# Nanobody interface review: DUF3310 domain-containing protein

Target sequence: MSKRSDLWDAFARSVRDHINDYTVPQYGDYPDDLLEEFSAENCVRAIEKYVRRYGKNSRPGQAQLDMLKIAHYASEAYRKMGEENG

Starting nanobody (both chains numbered sequentially, without antibody numbering): QVQLQESGGGLVQAGGSLRLSCAASGSSGRLIDADWDRQAPGKQRELVATIYSNDSIDYADSVKGRFTISRDNAKNTVYLQMNSLKPEDTAVYYCNADVTDEGKYLYDYWGQGTQVTVSS

This is the structural model for those sequences.
């Protein structure tokens, strides 16, 4: 196990915690949730939103939270692109 | 469950005005950032206007001077005032907003869209 992958594992836990604590309670859970209705393109457009607002937040900690959202949408886009291929 | 609801769309003559609204239903959270996007038939979705949590605002060049985004915190609503409408503004307009639930995390909400049709 590399130190780089240990850093990734810590981040991934934060993403997982955000999903369980906030996303699922608000949007439901796979396969009956709103995110399942999103296309890969919709997920990419959501990522563009968070990239665009970097540096324009007035709330402490918002930029880190946006990175968790980017990661979740990226994983979902990846999964949806994989379904298209096969 | 929380949903964003867009309203205010419709059919209007060129040169006319419409005011779109975006409000969260079923949530105690506050809308803090919001985007209005639009998608015309056969085109990619494009950003129209954004209001950020630090109150800065961005507009697409094609709507500057004609559209105004605003936020009413007391009503938990974001508006898009569209003036001097042109046929090329015809599209489905979508609201996307972040909501804080008095906690550490924000939620994305995406609306179902409202149709705006501008006749010549």
């Amino acid at each position: 196990m590399s130190k780089r992958s240990d850093l990734w594992d810590a981040f991934a836990r934060s993403v997982r915690d955000h999903i369980n604590d906030y996303t699922v309670p608000q949007y439901g859970d796979y396969p009956d949730d709103l995110l399942e209705e999103f296309s890969a393109e919709n997920c990419v457009r959501a990522i563009e939103k968070y990239v665009r607002r970097y540096g324009k937040n007035s709330r402490p900690g918002q930029a880190q939270l946006d990175m968790l959202k980017i990661a979740h949408y990226a994983s979902e886009a990846y999964r949806k692109m994989g379904e298209e291929n096969g | 469950q929380v949903q964003l609801q867009e309203s205010g769309g419709g059919l209007v003559q060129a040169g006319g005005s419409l005011r779109l609204s975006c409000a969260a239903s079923g949530s105690s959270g506050r809308l803090i950032d919001a985007d209005w996007d639009r998608q015309a038939p056969g085109k990619q979705r494009e950003l129209v206007a954004t209001i950020y949590s630090n109150d800065s605002i961005d507009y697409a060049d094609s709507v500057k001077g004609r559209f105004t985004i605003s936020r009413d915190n007391a009503k938990n609503t974001v508006y898009l005032q569209m003036n001097s409408l042109k046929p090329e503004d015809t599209a489905v307009y979508y609201c996307n907003a972040d909501v804080t639930d008095e906690g550490k995390y924000l939620y994305d909400y995406w609306g179902q869209g409202t149709q705006v049709t501008v006749s010549s």

All structures and binding effects here are model predictions, and experiments might show otherwise.

## The CDR loops and target Y22, Q26 and R52

The first mutant was K104->V/Y105->W in CDR3. K104 had grazed target Y22, while Y105 lay against target H18, Y22 and L65. In this model, the swaps appeared to leave binding about the same, and the starting design remained the incumbent. V104 settled against Y22, W105 traded the tyrosine's contacts for a backbone hydrogen bond to target K69, and binder D108 lost its bond to target Y73. These changes may have cancelled out.

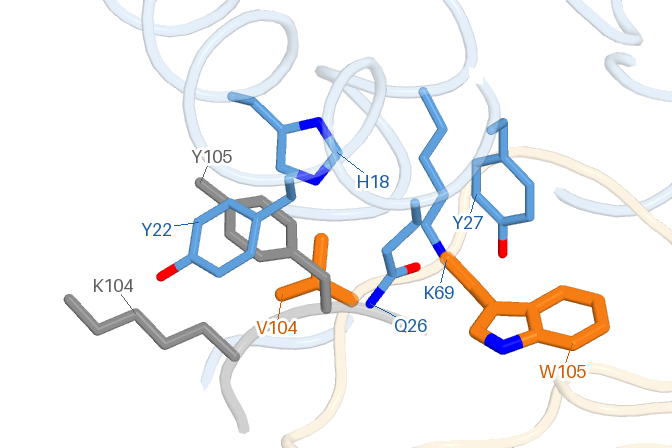
Y105->W and K104->V near target H18, Y22 and K69, with the old binder laid onto the new pose (old side chains gray, new orange, target blue). The close-ups each come from a single predicted structure, whose polar contacts are dashed; the discussion ignores those that don't recur across predictions.

Y52->T/Y105->V shortened that same CDR3 tyrosine and another in CDR2, which had hydrogen-bonded to target R52 and leaned on target R53 and K56. The predicted effect on binding, judged against the incumbent, was a reduction. The mutant could not be placed reliably. Threonine may be too short to cover those long basic side chains, though either swap could have been responsible.

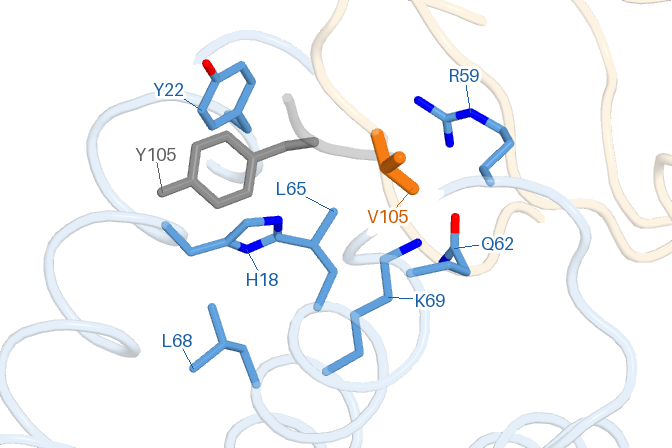
Y105->V near target H18, Y22 and L65, with the mutant laid onto the earlier pose.

T100->W/Y107->P changed CDR3 residues that had brushed target R59 and rested on target Q26, respectively. Modelled binding strength seemed level with the incumbent, which stayed. W100 lay against R59, P107 reached target Y22, T23, Q26 and Y27, and binder V2 gained a backbone bond to Q26. Losing the salt bridge from binder D108 to target K49 perhaps offset these additions.

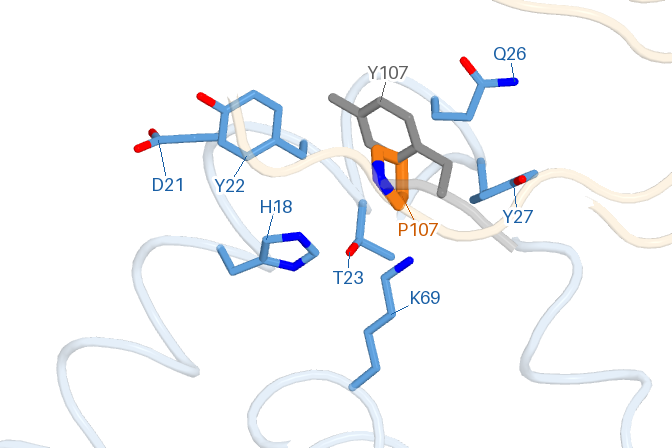
Y107->P beside target Y22, T23, Q26 and Y27.

D35->S/Y52->H replaced two partners of target R52: the CDR1 aspartate that formed a salt bridge with it and the CDR2 tyrosine that hydrogen-bonded to it. The mutant gave a predicted affinity loss and no dependable binding geometry. Removing a negative charge and shrinking a ring beside the same arginine plausibly left it poorly matched.

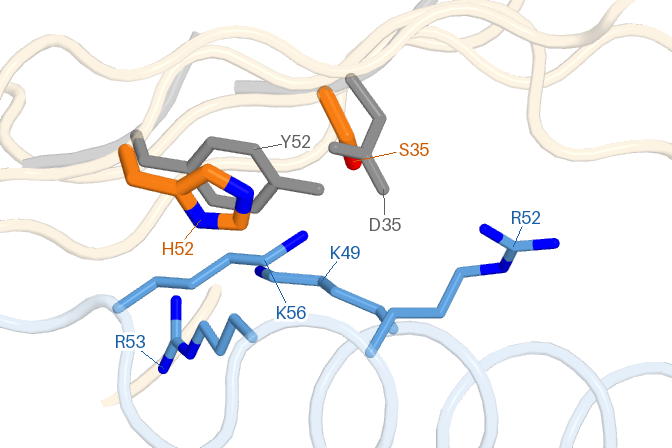
Y52->H and D35->S near target R52, R53 and K56.

## Target K49, R53, R59 and their neighbours

T100->D/D108->L moved a negative charge within CDR3. T100 had only skimmed target R59, whereas D108 had salt bridges to target K49 and K69 and hydrogen bonds to target Y50, Y73 and, through its backbone, Y27. The pair strengthened predicted binding and became the incumbent.

D100 formed a salt bridge with R59, while L108 had no consistent partner. The pose shifted: binder D33 picked up K49, binder D98 left K49 and gained Y50, and binder N54 lost a bond to the backbone of target K56. The new bridge and rearrangement may have outweighed the losses, so D108's many contacts were a poor guide to its value.

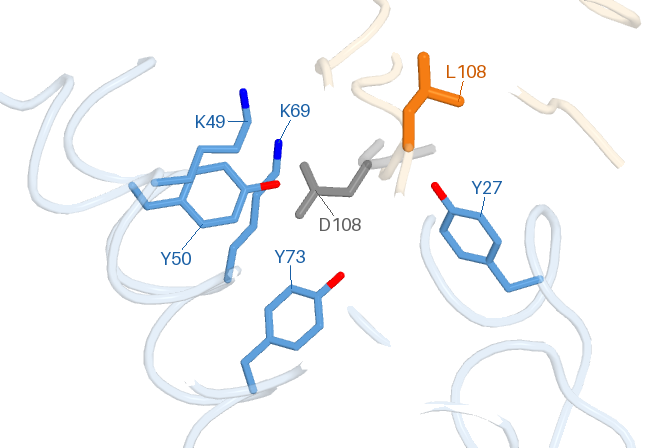
D108->L near target Y27, K49, Y50, K69 and Y73.

S56->L/D98->W enlarged a CDR2 serine at the fringe of target K56 and the CDR3 aspartate that bridged target R53 and K69, bonded to target Y50 and sat near the like-charged target D66. The swaps left the nanobody a far weaker predicted binder, with its position uncertain. A bulky indole probably fitted badly in the polar site around binder 98.

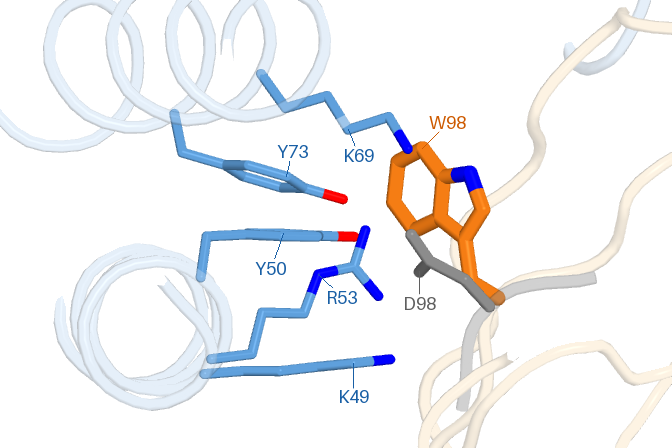
D98->W among target Y50, R53 and K69.

N54->D/D98->Y put tyrosine in that site and added an acid in CDR2, where N54 had rested on target K56 and shared a backbone hydrogen bond with it. In this model, the pair appeared to make binding far worse, and no reliable complex emerged. A second aromatic at 98 again suggested crowding or lost polar contacts, and an acid near K56 did not compensate.

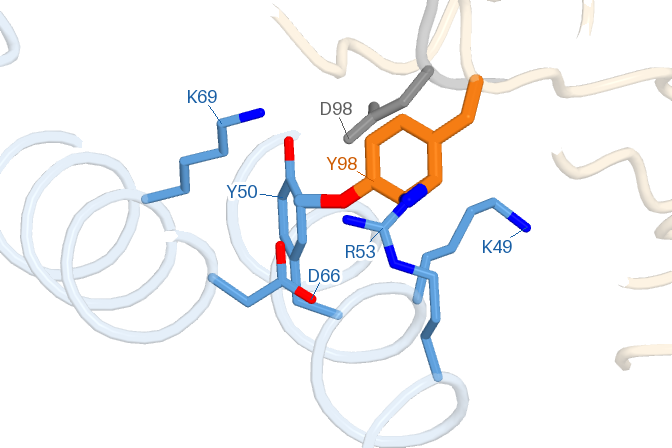
D98->Y near target Y50, R53, D66 and K69.

S53->K/N96->E altered a CDR2 serine that hydrogen-bonded to the backbone of target K56 and S58, and a CDR3 asparagine now in marginal contact with target K49. Against the incumbent, the computed effect on binding was a large reduction. The binding mode was unresolved. Lysine may have been too long and too positive for a target loop carrying K56 and R59, but E96 could also have contributed.

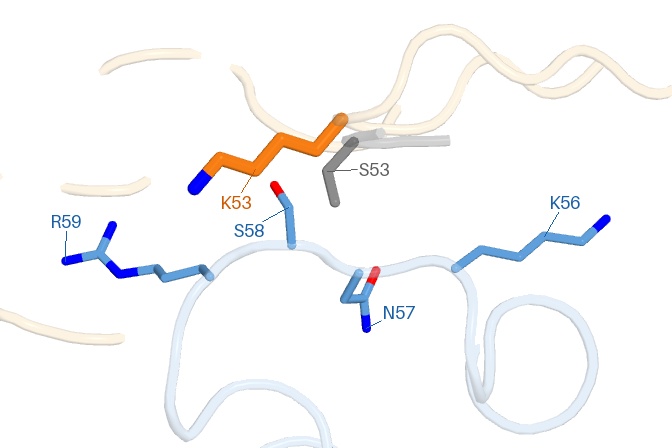
S53->K beside target K56, N57, S58 and R59.

D33->W/S53->H/K104->M touched all three CDRs. D33 had bridged target K49 and R53, S53 had bonded to the target's K56–S58 loop, and K104 had rested on target Y22. Predicted binding strength seemed lower than the incumbent's, and the mutant found no convincing placement. Losing the acid that paired with K49 and R53 was a likely cost, as was extra bulk at binder 53.

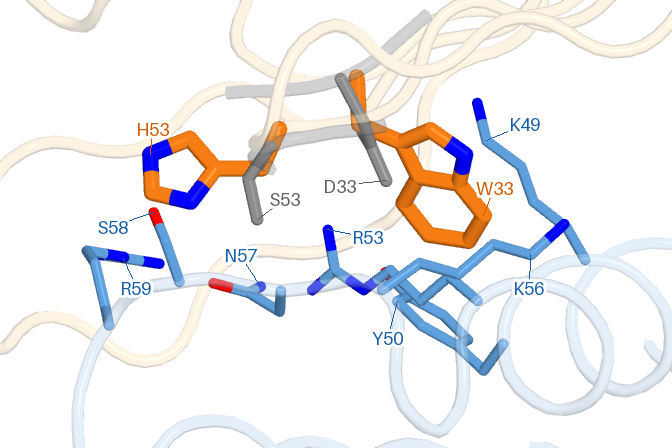
S53->H and D33->W near target K49, R53, K56 and S58.

D33->Y/Y52->Q/D98->G replaced three binder residues surrounding target R53. Both aspartates had formed salt bridges with it, and Y52 had lain across it and target R52 and K56. The result was a large predicted affinity loss, without a trustworthy pose. Stripping two charges and an aromatic surface from one arginine probably undermined the site.

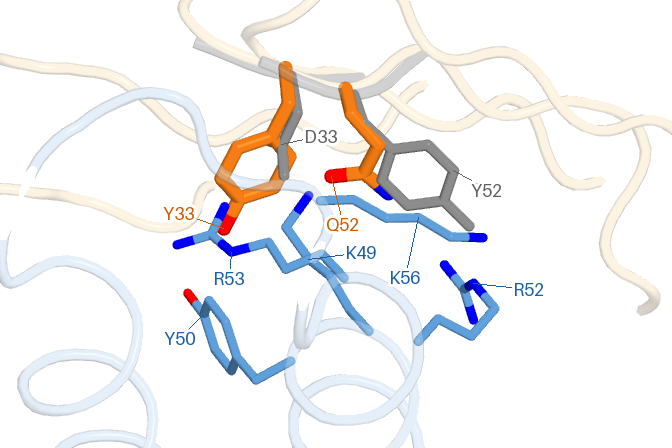
D33->Y and Y52->Q near target K49, R52, R53 and K56, with the mutant laid onto the earlier pose.

## The target's K56–R59 loop and the CDR3 contacts

N54->S/Y105->R changed the CDR2 contact with target K56 and a CDR3 tyrosine that now bonded to target R59 and Q62 and leaned on target L65 and K69. The pair weakened predicted binding. R105 kept Q62 and L65 but brought positive charge close to target R53 and R59. S54 made only glancing contact, and binder S53 lost its bonds to target S58. Repulsion and a looser CDR2 likely outweighed new contacts from binder L106 and Y109.

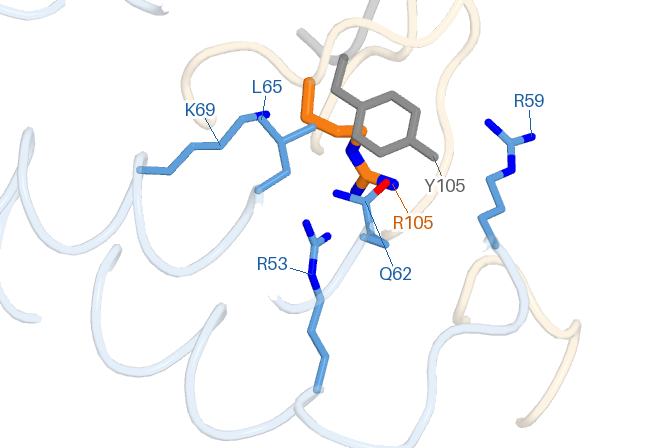
Y105->R near target R53, R59, Q62 and L65.

D33->H/D100->T/Y107->V removed binder D33's bridges to target K49 and R53 and D100's bridge to target R59. It also shortened Y107, which had lain against target T23, Y27 and Y73. This left a weaker predicted binder that could not be docked with any certainty. Giving up two acids on so basic a surface was the most plausible cause.

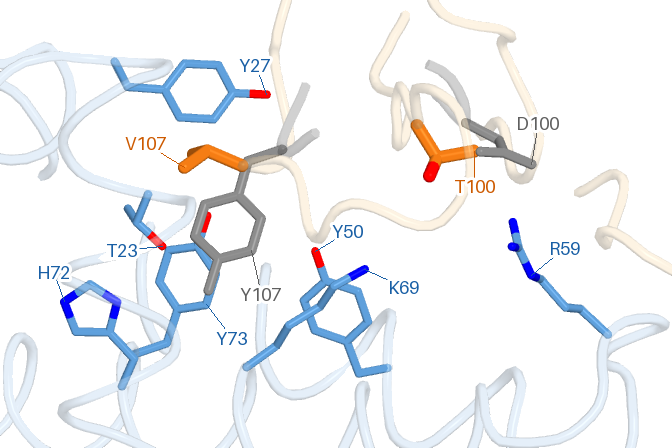
Y107->V and D100->T near target T23, Y27, R59 and Y73.

S53->K/D58->T revisited the serine bonded to the target's K56–S58 loop and removed binder D58's salt bridge to K56. In this model, the swaps appeared to worsen binding, and the pose was again unclear. Both made CDR2 more positive, which probably suited that basic loop poorly.

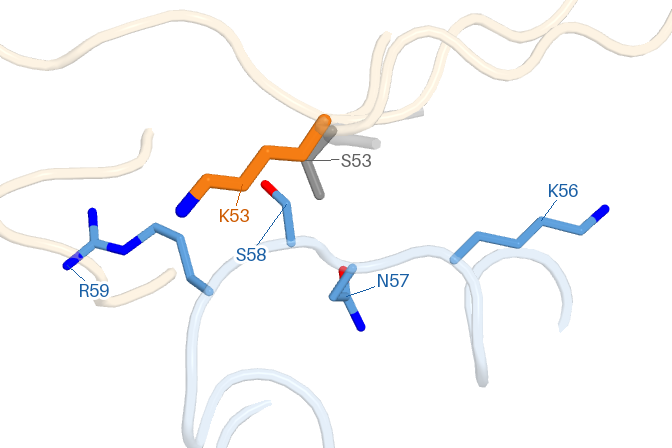
S53->K near target K56, S58 and R59, with the mutant laid onto the earlier pose.

S53->D/Y105->G gave the same serine position a negative charge and removed the ring that had contacted target R59, Q62, L65 and K69. The predicted effect on binding was an improvement, making this the incumbent. D53 hydrogen-bonded to target S58 and its backbone, and G105 made a backbone bond to K69. Binder K104 gained a backbone bond to target H18 and L106 gained target T23 and Y50, although Y107 lost target Y73. A short acid may have suited the loop while glycine let CDR3 resettle, but neither was tested alone.

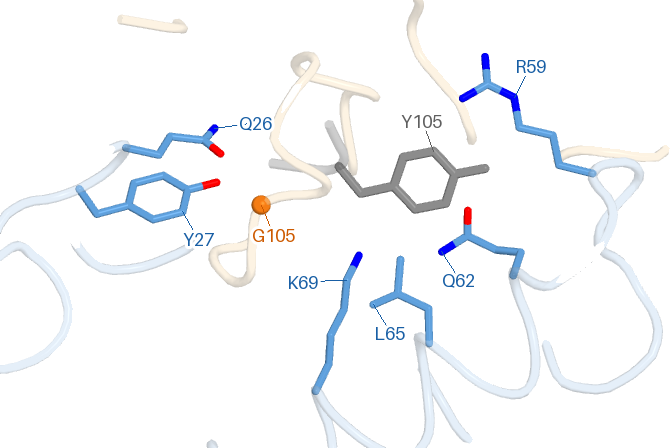
Y105->G near target R59, Q62, L65 and K69.

Y52->S/N54->V/G103->S changed Y52, which covered target R52, R53 and K56, along with N54, which rested on K56, and a CDR3 glycine with no lasting target contact. Computed binding strength seemed far below the incumbent's, and no credible arrangement was found. As in the other mutants lacking Y52, loss of its broad ring was a reasonable suspect.

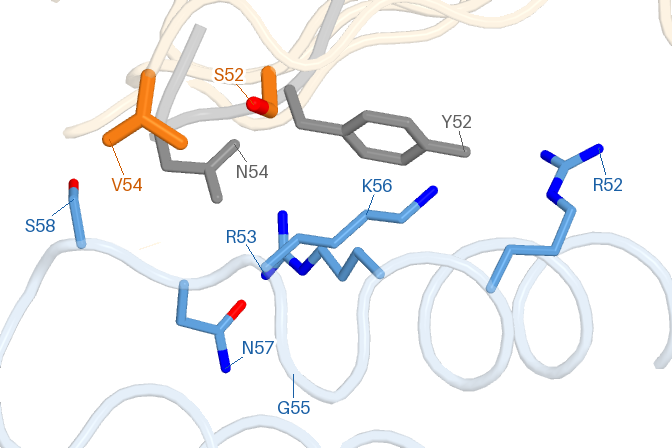
N54->V and Y52->S near target R52, R53 and K56.

## CDR3 and the target's helices

D98->N/L106->E/Y107->L reworked CDR3. D98 had bridged target R53 and K69. L106 had touched target T23, K69, H72 and Y73, while Y107 had lain on target Y27, L34 and L35 and bonded to the target's own D33. The mutant gave a large predicted affinity gain and became the incumbent.

In a shifted pose, E106 formed salt bridges with target R53, R59 and K69, despite the nearby target D66. N98 bonded to target Y50, and L107 sat against target T23, Q26 and Y27. Binder Q1, I32 and D35 gained contacts, while K104, G105 and L108 lost backbone bonds. Glutamate seemed to take over and extend D98's charge pairing, with asparagine keeping a compact polar group at 98, unlike the earlier tryptophan, tyrosine and glycine.

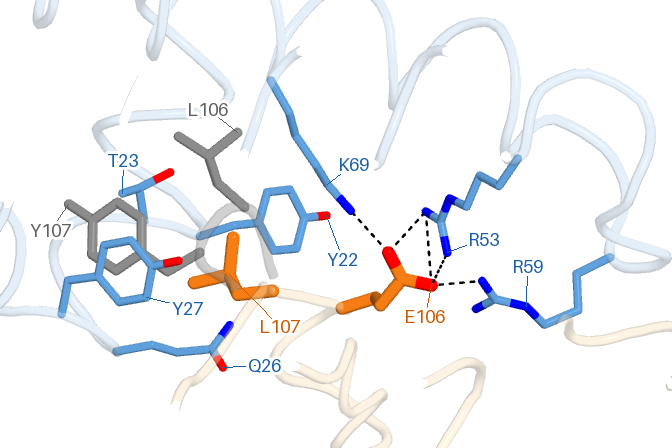
L106->E and Y107->L near target Q26, Y27, R53, R59 and K69, with the old binder laid onto the new pose.

N96->W/D101->P replaced two little-used CDR3 residues: N96 had just reached target K49, and D101 had no regular partner. The pair strengthened predicted binding and took over as incumbent. W96 lay across target F38, N42, R45 and A46, and P101 met target Q26 as binder K104 stopped resting on it. The indole probably covered an unused, partly nonpolar patch, and proline may have stiffened the loop.

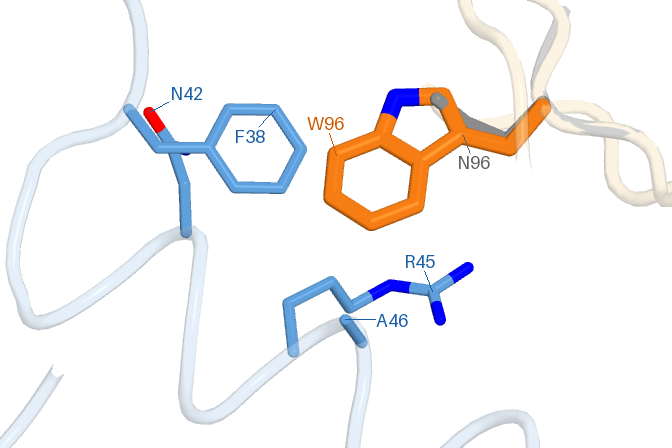
N96->W against target F38, N42, R45 and A46.

## What the target asks of a binder

That mutant was the best overall, with a confidently modelled interface and far better predicted binding than the start. It carried S53->D/N96->W/D98->N/T100->D/D101->P/Y105->G/L106->E/Y107->L/D108->L.

Final nanobody: QVQLQESGGGLVQAGGSLRLSCAASGSSGRLIDADWDRQAPGKQRELVATIYDNDSIDYADSVKGRFTISRDNAKNTVYLQMNSLKPEDTAVYYCWANVDPEGKGELLYWGQGTQVTVSS

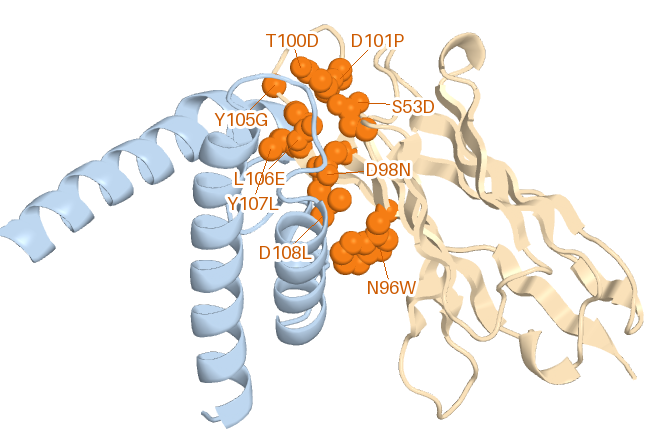
The final complex, with the target pale blue, the binder pale orange and side chains that differ from the start as orange spheres.

The predictions favor well-placed acids against this basic surface. In the final model, binder D33 paired with target K49 and R53, D35 with target R45 and K49, D37 with target R45, D58 with target K56, and E106 with target R53, R59 and K69. Placement seemed to matter more than net charge: improved mutants shed acids at 98, 101 and 108, and D100's bridge did not persist.

They also favor tyrosine at binder 52 over target R53 and K56, short polar residues at 53 and 54 beside the target loop, and a compact polar residue at 98 facing target Y50. Larger nonpolar surfaces belonged elsewhere, with binder W96 by target F38 and A46, and L107, Y109 and W110 around target Y27. Glycine sufficed at 105.

The predictions argue against positive charge at binder 53 or 105, aromatics or glycine at 98, and replacing D33 or Y52. Every swap was made alongside others, so these preferences remain inferences from combinations.